# A two-helix minibinder against a Polyporales CUE domain-containing protein

The starting design is a 64-residue minibinder that lays two helices across a largely helical face of its target, a CUE domain-containing protein from Polyporales. Every structure and binding verdict here comes from computation, not from experiment.

Target sequence: MASIYPPSQDLQSIASLFPHVDVDLIAAIVRHELPGAEIYKLDSRRILESTWNIVEVSMEDSTVSLRATPFAIETYPTLDSLLVPLNAYFSVLCVEGLSHGQSALLPCHFFRYSSHLVKIAAQYEWKAVLAYHLASFARRSKEMRKGDYAGWGRVDMDLMEEFLVPNQKKRLYGTVFSSSSVHQSWELIYP

Starting binder: SSERLLELLEEGEELFQEIVERAEERASSSSSSSSSSESESREAARTAISKFLEFFEHLQDVIA

The predicted pose of the binder on its target:
Amino acid sequence: MASIYPPSQDLQSIASLFPHVDVDLIAAIVRHELPGAEIYKLDSRRILESTWNIVEVSMEDSTVSLRATPFAIETYPTLDSLLVPLNAYFSVLCVEGLSHGQSALLPCHFFRYSSHLVKIAAQYEWKAVLAYHLASFARRSKEMRKGDYAGWGRVDMDLMEEFLVPNQKKRLYGTVFSSSSVHQSWELIYP
Amino acid sequence: SSERLLELLEEGEELFQEIVERAEERASSSSSSSSSSESESREAARTAISKFLEFFEHLQDVIA
């Protein structure tokens, strides 16, 4: 996609608050066009080696999130690796949204979503949580393009049923006699 | 830790719910469409942005 963002004083004001973030990236965030798989670009402490290459970006559906999931686990191997860039993403959205008349409840929606991720990461396999997140992100981006931000603060029950319920985590601590085939550490290993 | 992070996220939610409740109380008692109401709304937005950015930095420290 080759598009030229027009210069904006609002973008420069937002960019001054996030000096480590490329202004083109901020523009994509405020237009709600940044795919969920690409938020790692907001984490300047990471050297990212892959994930870029074969994913076609679609702004309209969950197809992008499904295609990105196999490569996303390498990019987001742990909850922390997702939350750092996600919180930066939400910060850009908060600055832009509150500056343009969005409700002061906007940060609450993001805190609720982050809390939800923490809770489900403790209960479900990480690969499933990541797939859930990517699908949810695509839906929330579509809603935000229509001016609706409240969905971030609501649990997406359809997506939970699709991605999470079949992939419930086994107990993290516990019995010496737990079958090793059903036991998995919540501290999944980086690749 | 996850427990510490959940506590901070809940504190953040409570903080901003209180900010909203106070703004709603002010708007209800004012019941005015004056231009001073627009200026107060912009100042409230700037306060909310500042509070969020401070809280965001704290969250990032806990995650890292």

The binder's Leu9, Phe16, Phe52, Phe55 and Leu59 gather around target Phe111. Its first helix also forms a salt bridge from Glu13 to target Arg112, while its second runs from target Leu98 to Asp80. Each round makes substitutions in the current lead, initially this design.

## Round 1: glutamate 13 to tryptophan, alanine 45 to tyrosine, phenylalanine 55 to leucine, isoleucine 63 to lysine

These substitutions are predicted to impair binding severely. No reliable pose emerges, so the cause is uncertain, though tryptophan cannot replace the salt bridge to target Arg112.

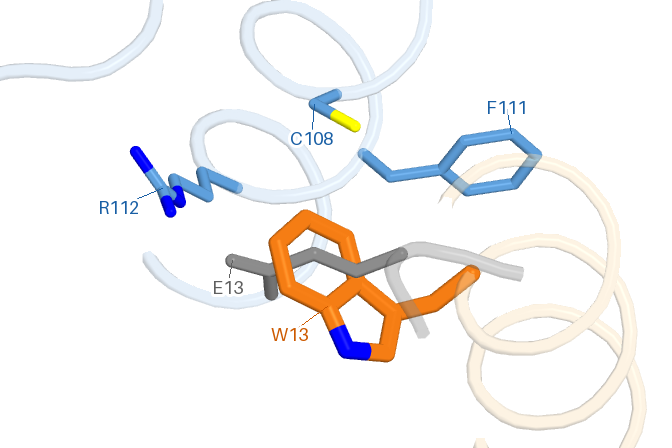
Glutamate 13 to tryptophan near target Cys108, Phe111 and Arg112, with the old side chain gray, the new orange and target residues blue. Dashes in these pictures mark polar contacts in a single prediction; the text goes by what most predictions agree on, which may be fewer bonds.

## Round 2: alanine 45 to leucine, leucine 59 to phenylalanine

The variant is expected to be a much weaker binder. Leu45 gains packing against target Leu98, while Phe59 leaves target Phe111 for Leu83 and Asn87. Binder Phe56 and Gln60 each shed some contact, perhaps because the new ring crowds them.

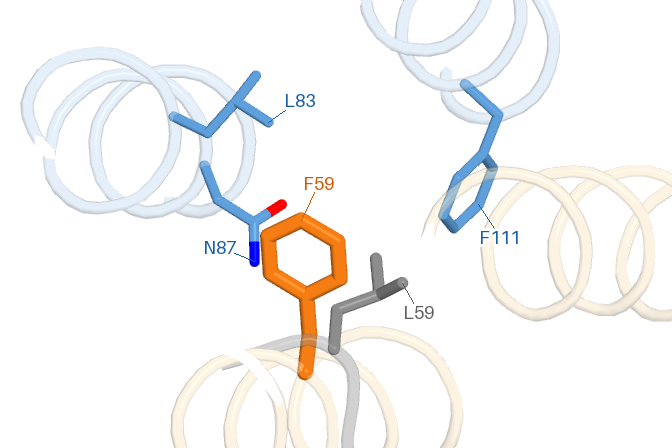
Leucine 59 to phenylalanine, with target Leu83, Asn87 and Phe111.

## Round 3: leucine 9 to glutamine, phenylalanine 55 to alanine, leucine 59 to threonine

Predicted binding falls sharply, and the binder finds no dependable placement. All three original side chains cover target Phe111, so smaller or polar replacements probably strip the hydrophobic core.

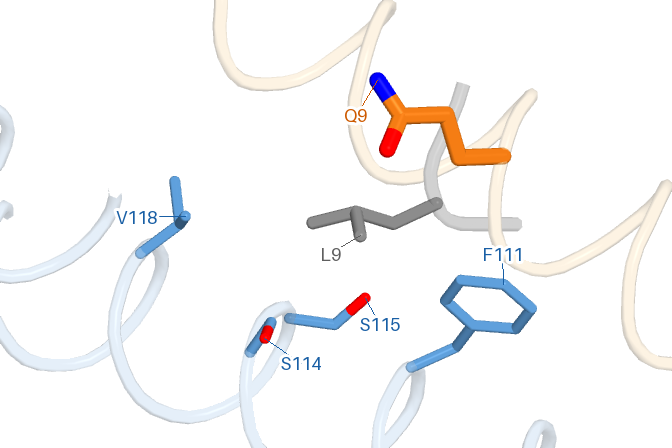
Leucine 9 to glutamine, overlaid on the earlier pose, with target Phe111, Ser114, Ser115 and Val118.

## Round 4: glutamate 13 to lysine, phenylalanine 56 to leucine

A far weaker binder is expected. Lys13 puts a positive charge beside target Arg112, plausibly turning attraction into repulsion. Leu56 gains a backbone hydrogen bond to target Asn87 but loses Ala88, and binder Gln60 drops its hydrogen bond to target Val84.

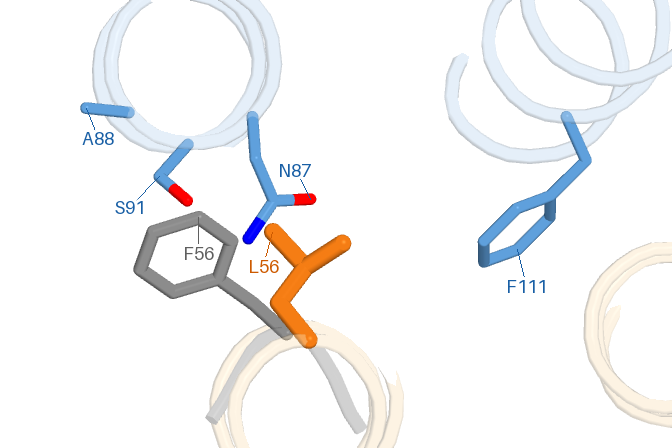
Phenylalanine 56 to leucine, with target Asn87, Ala88, Ser91 and Phe111.

## Round 5: leucine 9 to phenylalanine, phenylalanine 16 to leucine, isoleucine 63 to valine

This set is predicted to improve binding and becomes the current lead. Phe9 keeps leucine's contacts and reaches target Leu83 and Val118, suggesting room for a larger hydrophobic group. Leu16 adds target Cys108, Val63 gives up Leu83, and binder Glu10 now pairs with target Lys119. The credit cannot be divided.

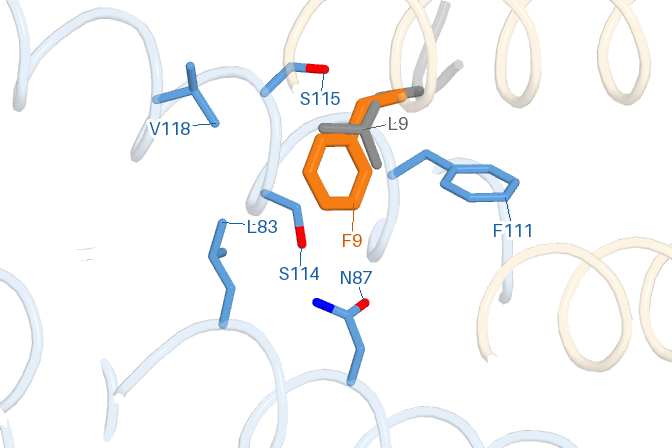
Leucine 9 to phenylalanine, with target Leu83, Phe111, Ser114, Ser115 and Val118.

## Round 6: alanine 44 to isoleucine, leucine 59 to glutamine

The pair is predicted to impair binding greatly. Position 44 still only grazes target Ala104. Gln59 trades packing on target Leu83 and Asn87 for a hydrogen bond to Asn87, probably poor compensation, and binder Glu10 loses its salt bridge.

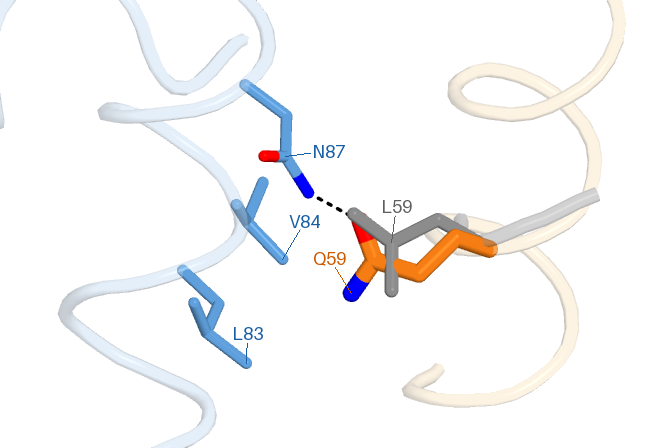
Leucine 59 to glutamine, with target Leu83, Val84 and Asn87.

## Round 7: alanine 48 to methionine, phenylalanine 52 to tyrosine

Much weaker binding is expected here. Met48 merely brushes target Ala104, where alanine packs. Tyr52 retains most contacts but loses target Phe110, and its hydroxyl may be costly to bury. Binder Leu53 and Glu10 also lose contacts.

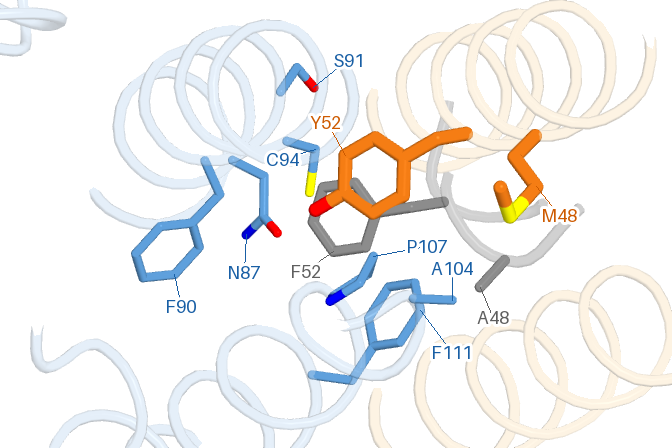
Phenylalanine 52 to tyrosine and alanine 48 to methionine, with target Phe90, Cys94, Ala104, Pro107 and Phe111.

## Round 8: serine 2 to asparagine, alanine 48 to serine, phenylalanine 56 to serine, leucine 59 to phenylalanine

The result is expected to be a stronger binder and takes over as the current lead. Asn2 stays peripheral. Ser48 adds a hydrogen bond to the target's Ala104 backbone, and Ser56 exchanges packing for hydrogen bonds to target Ser91 and the Asn87 backbone. Phe59 rests on target Leu83 and Val84. Shrinking position 56 may give this ring room it lacks in round 2.

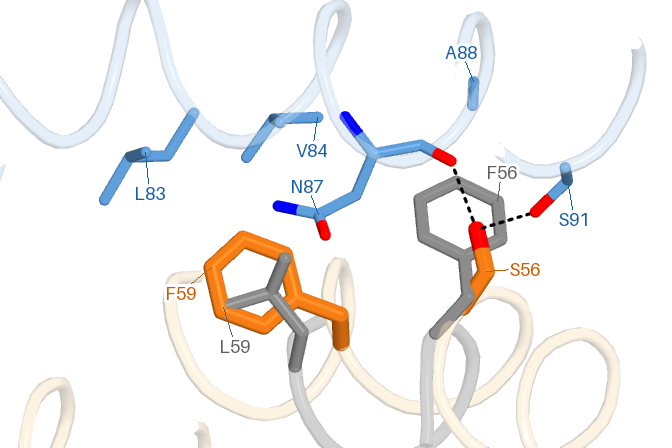
Phenylalanine 56 to serine and leucine 59 to phenylalanine, with target Leu83, Val84, Asn87 and Ser91.

## Round 9: glutamate 3 to alanine, valine 20 to glutamate

These changes are predicted to impair binding. Position 3 has no lasting target contact either way. Glu20 gains a salt bridge to target Arg112 but leaves Ala104, while binder Leu6, Leu16 and Ala45 lose some packing. The new charge pair apparently does not repay those losses.

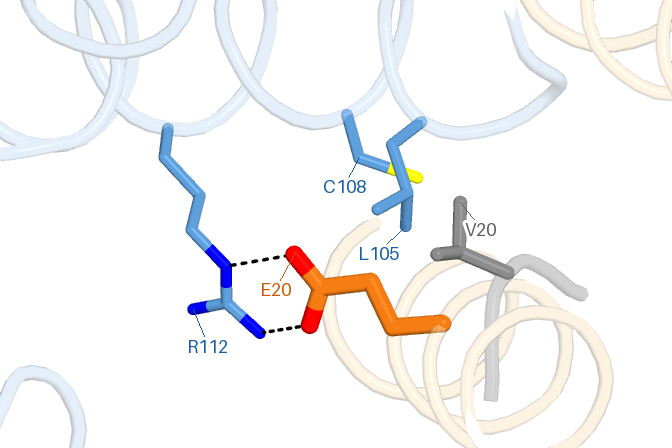
Valine 20 to glutamate, with the old binder overlaid on the new pose, beside target Leu105, Cys108 and Arg112.

## Round 10: glutamine 17 to leucine, alanine 45 to leucine

Predicted binding improves, and both leucines join the current lead. Leu17 packs against target Cys108, which glutamine only skims, and Leu45 extends from target Ala104 to Leu98 and Gln102. This added nonpolar coverage seems to outweigh the hydrogen bonds that binder Ser48 and Ser56 lose to the target backbone. Leu45 also appears in round 2, so context matters.

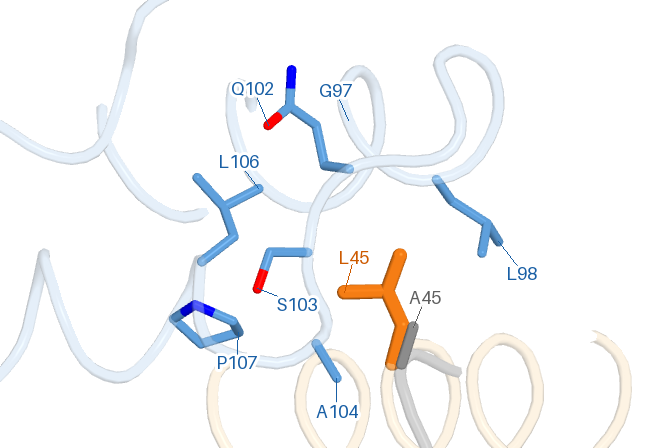
Alanine 45 to leucine, with target Leu98, Gln102, Ala104 and Pro107.

## Round 11: glutamate 10 to glycine, glutamate 13 to lysine, leucine 53 to isoleucine

This variant is expected to be a far weaker binder. Its pose shifts, the salt bridges to target Lys119 and Arg112 disappear, and position 53 leaves target Ser91 and Val95. Any of these losses could contribute.

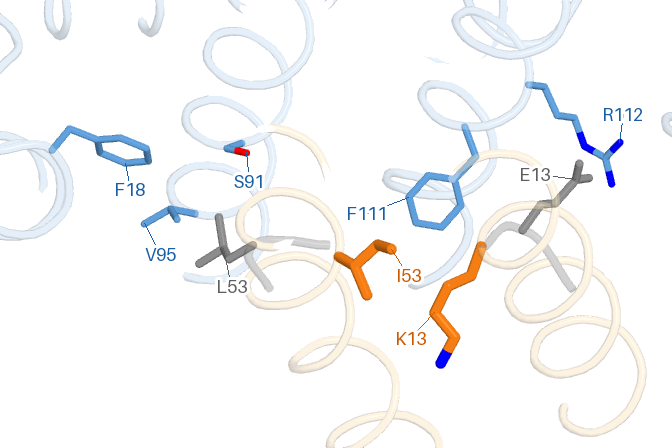
Glutamate 13 to lysine and leucine 53 to isoleucine, with target Ser91, Val95, Phe111 and Arg112.

## Round 12: phenylalanine 9 to methionine, glutamate 13 to aspartate, isoleucine 49 to leucine

The trio is predicted to impair binding heavily, leaving no trustworthy pose. Methionine lacks the ring that spans target Leu83 to Val118, and aspartate may be too short for target Arg112, but both explanations are conjecture.

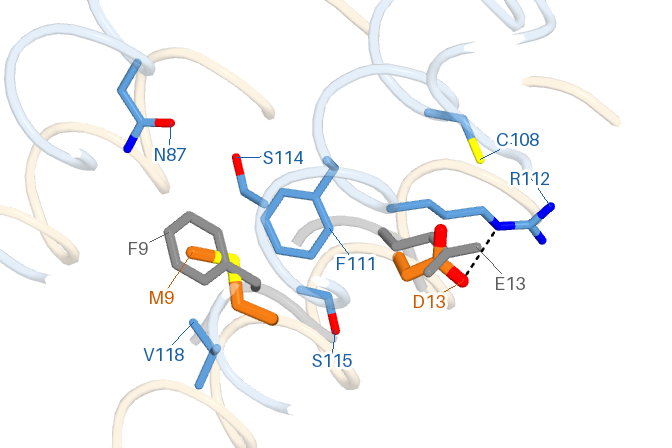
Phenylalanine 9 to methionine and glutamate 13 to aspartate, with target Phe111, Arg112 and Val118.

## Round 13: phenylalanine 9 to histidine, phenylalanine 59 to methionine

Expected binding drops steeply, with no convincing pose. Both phenylalanines lean on target Leu83, and a polar ring and a flexible chain probably fill that region less well.

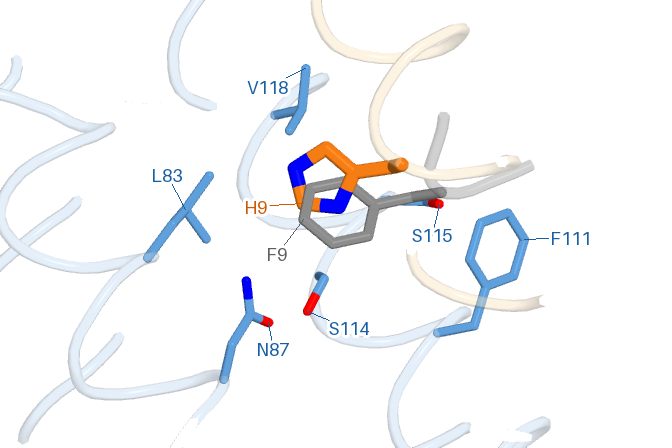
Phenylalanine 9 to histidine, with target Leu83, Phe111 and Val118.

## Round 14: leucine 6 to isoleucine, serine 41 to valine

A weaker binder is expected. Ile6 keeps target Lys119 but swaps Ser115 for Val118, while position 41 remains marginal to target Ala104. These small shifts do not clearly explain the decline.

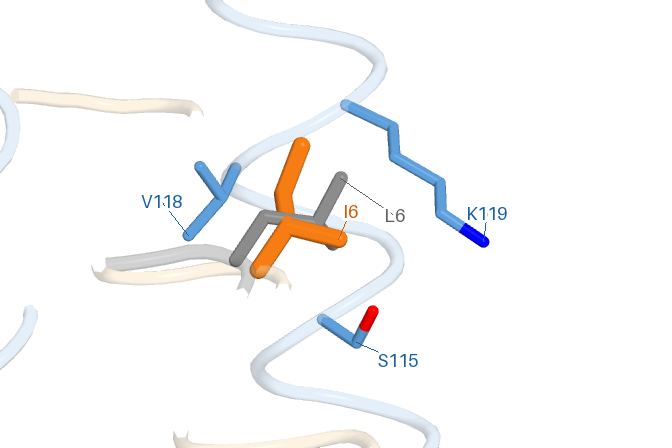
Leucine 6 to isoleucine, with target Ser115, Val118 and Lys119.

## Round 15: leucine 5 to isoleucine, isoleucine 49 to valine

The two are predicted to improve binding and enter the current lead. Ile5 stays on target Val118, and Val49 keeps target Cys94 while exchanging Leu98 for Val95. Binder Phe9 and Leu45 add target Asn87 and Pro107 respectively. The helices may seat more snugly, although binder Arg42 and Ser56 lose hydrogen bonds.

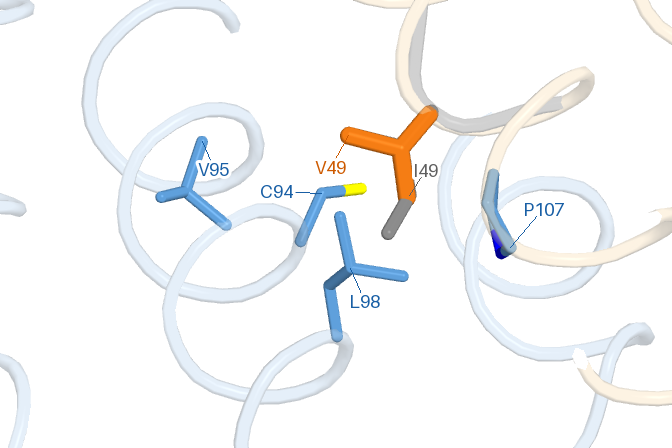
Isoleucine 49 to valine, with target Cys94, Val95, Leu98 and Pro107.

## Round 16: glutamate 13 to tryptophan, leucine 17 to tryptophan, valine 49 to isoleucine, phenylalanine 59 to tryptophan

The combination is expected to bind far more weakly, and its placement is unresolved. It removes the charge partner of target Arg112, and the bulky tryptophans may overfill the interface.

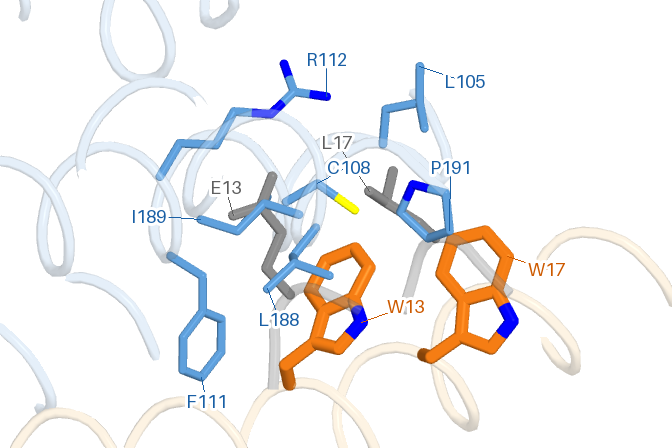
Glutamate 13 and leucine 17 to tryptophan, with target Leu105, Cys108, Phe111 and Arg112.

## The final design

The best design comes from round 15 and carries the substitutions of rounds 5, 8, 10 and 15. It is predicted to bind far better than the start, with a confidently modelled interface.

Final binder: SNERILELFEEGEELLLEIVERAEERASSSSSSSSSSESESREALRTSVSKFLEFSEHFQDVVA

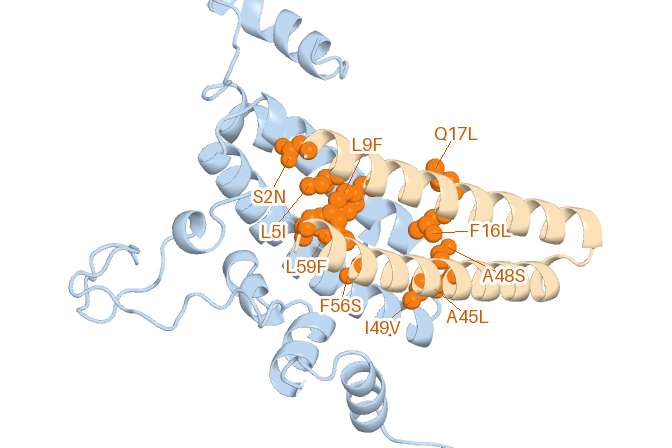
The final complex, with the target pale blue, the binder pale orange and side chains changed from the start as orange spheres.

## What this target wants

The predictions favor a hydrophobic core around target Phe111, built from binder Phe9, Leu16, Phe52 and Phe55, with Phe59 covering target Leu83 and Val84. Aliphatic side chains suit the surroundings: binder positions 5 and 6 at target Val118, 17 at Cys108, 20 at Leu105, 45 at Leu98, and 49 and 53 at Val95. Small residues fit at binder positions 48 and 56.

They also favor binder Glu10 and Glu13 opposite target Lys119 and Arg112. Every variant that replaces Glu13 fares much worse.

The modelled results argue against polar groups at binder positions 9, 20, 52 and 59, positive charge at 13, and added tryptophans. Because every round combines substitutions, these preferences remain inferences about individual positions.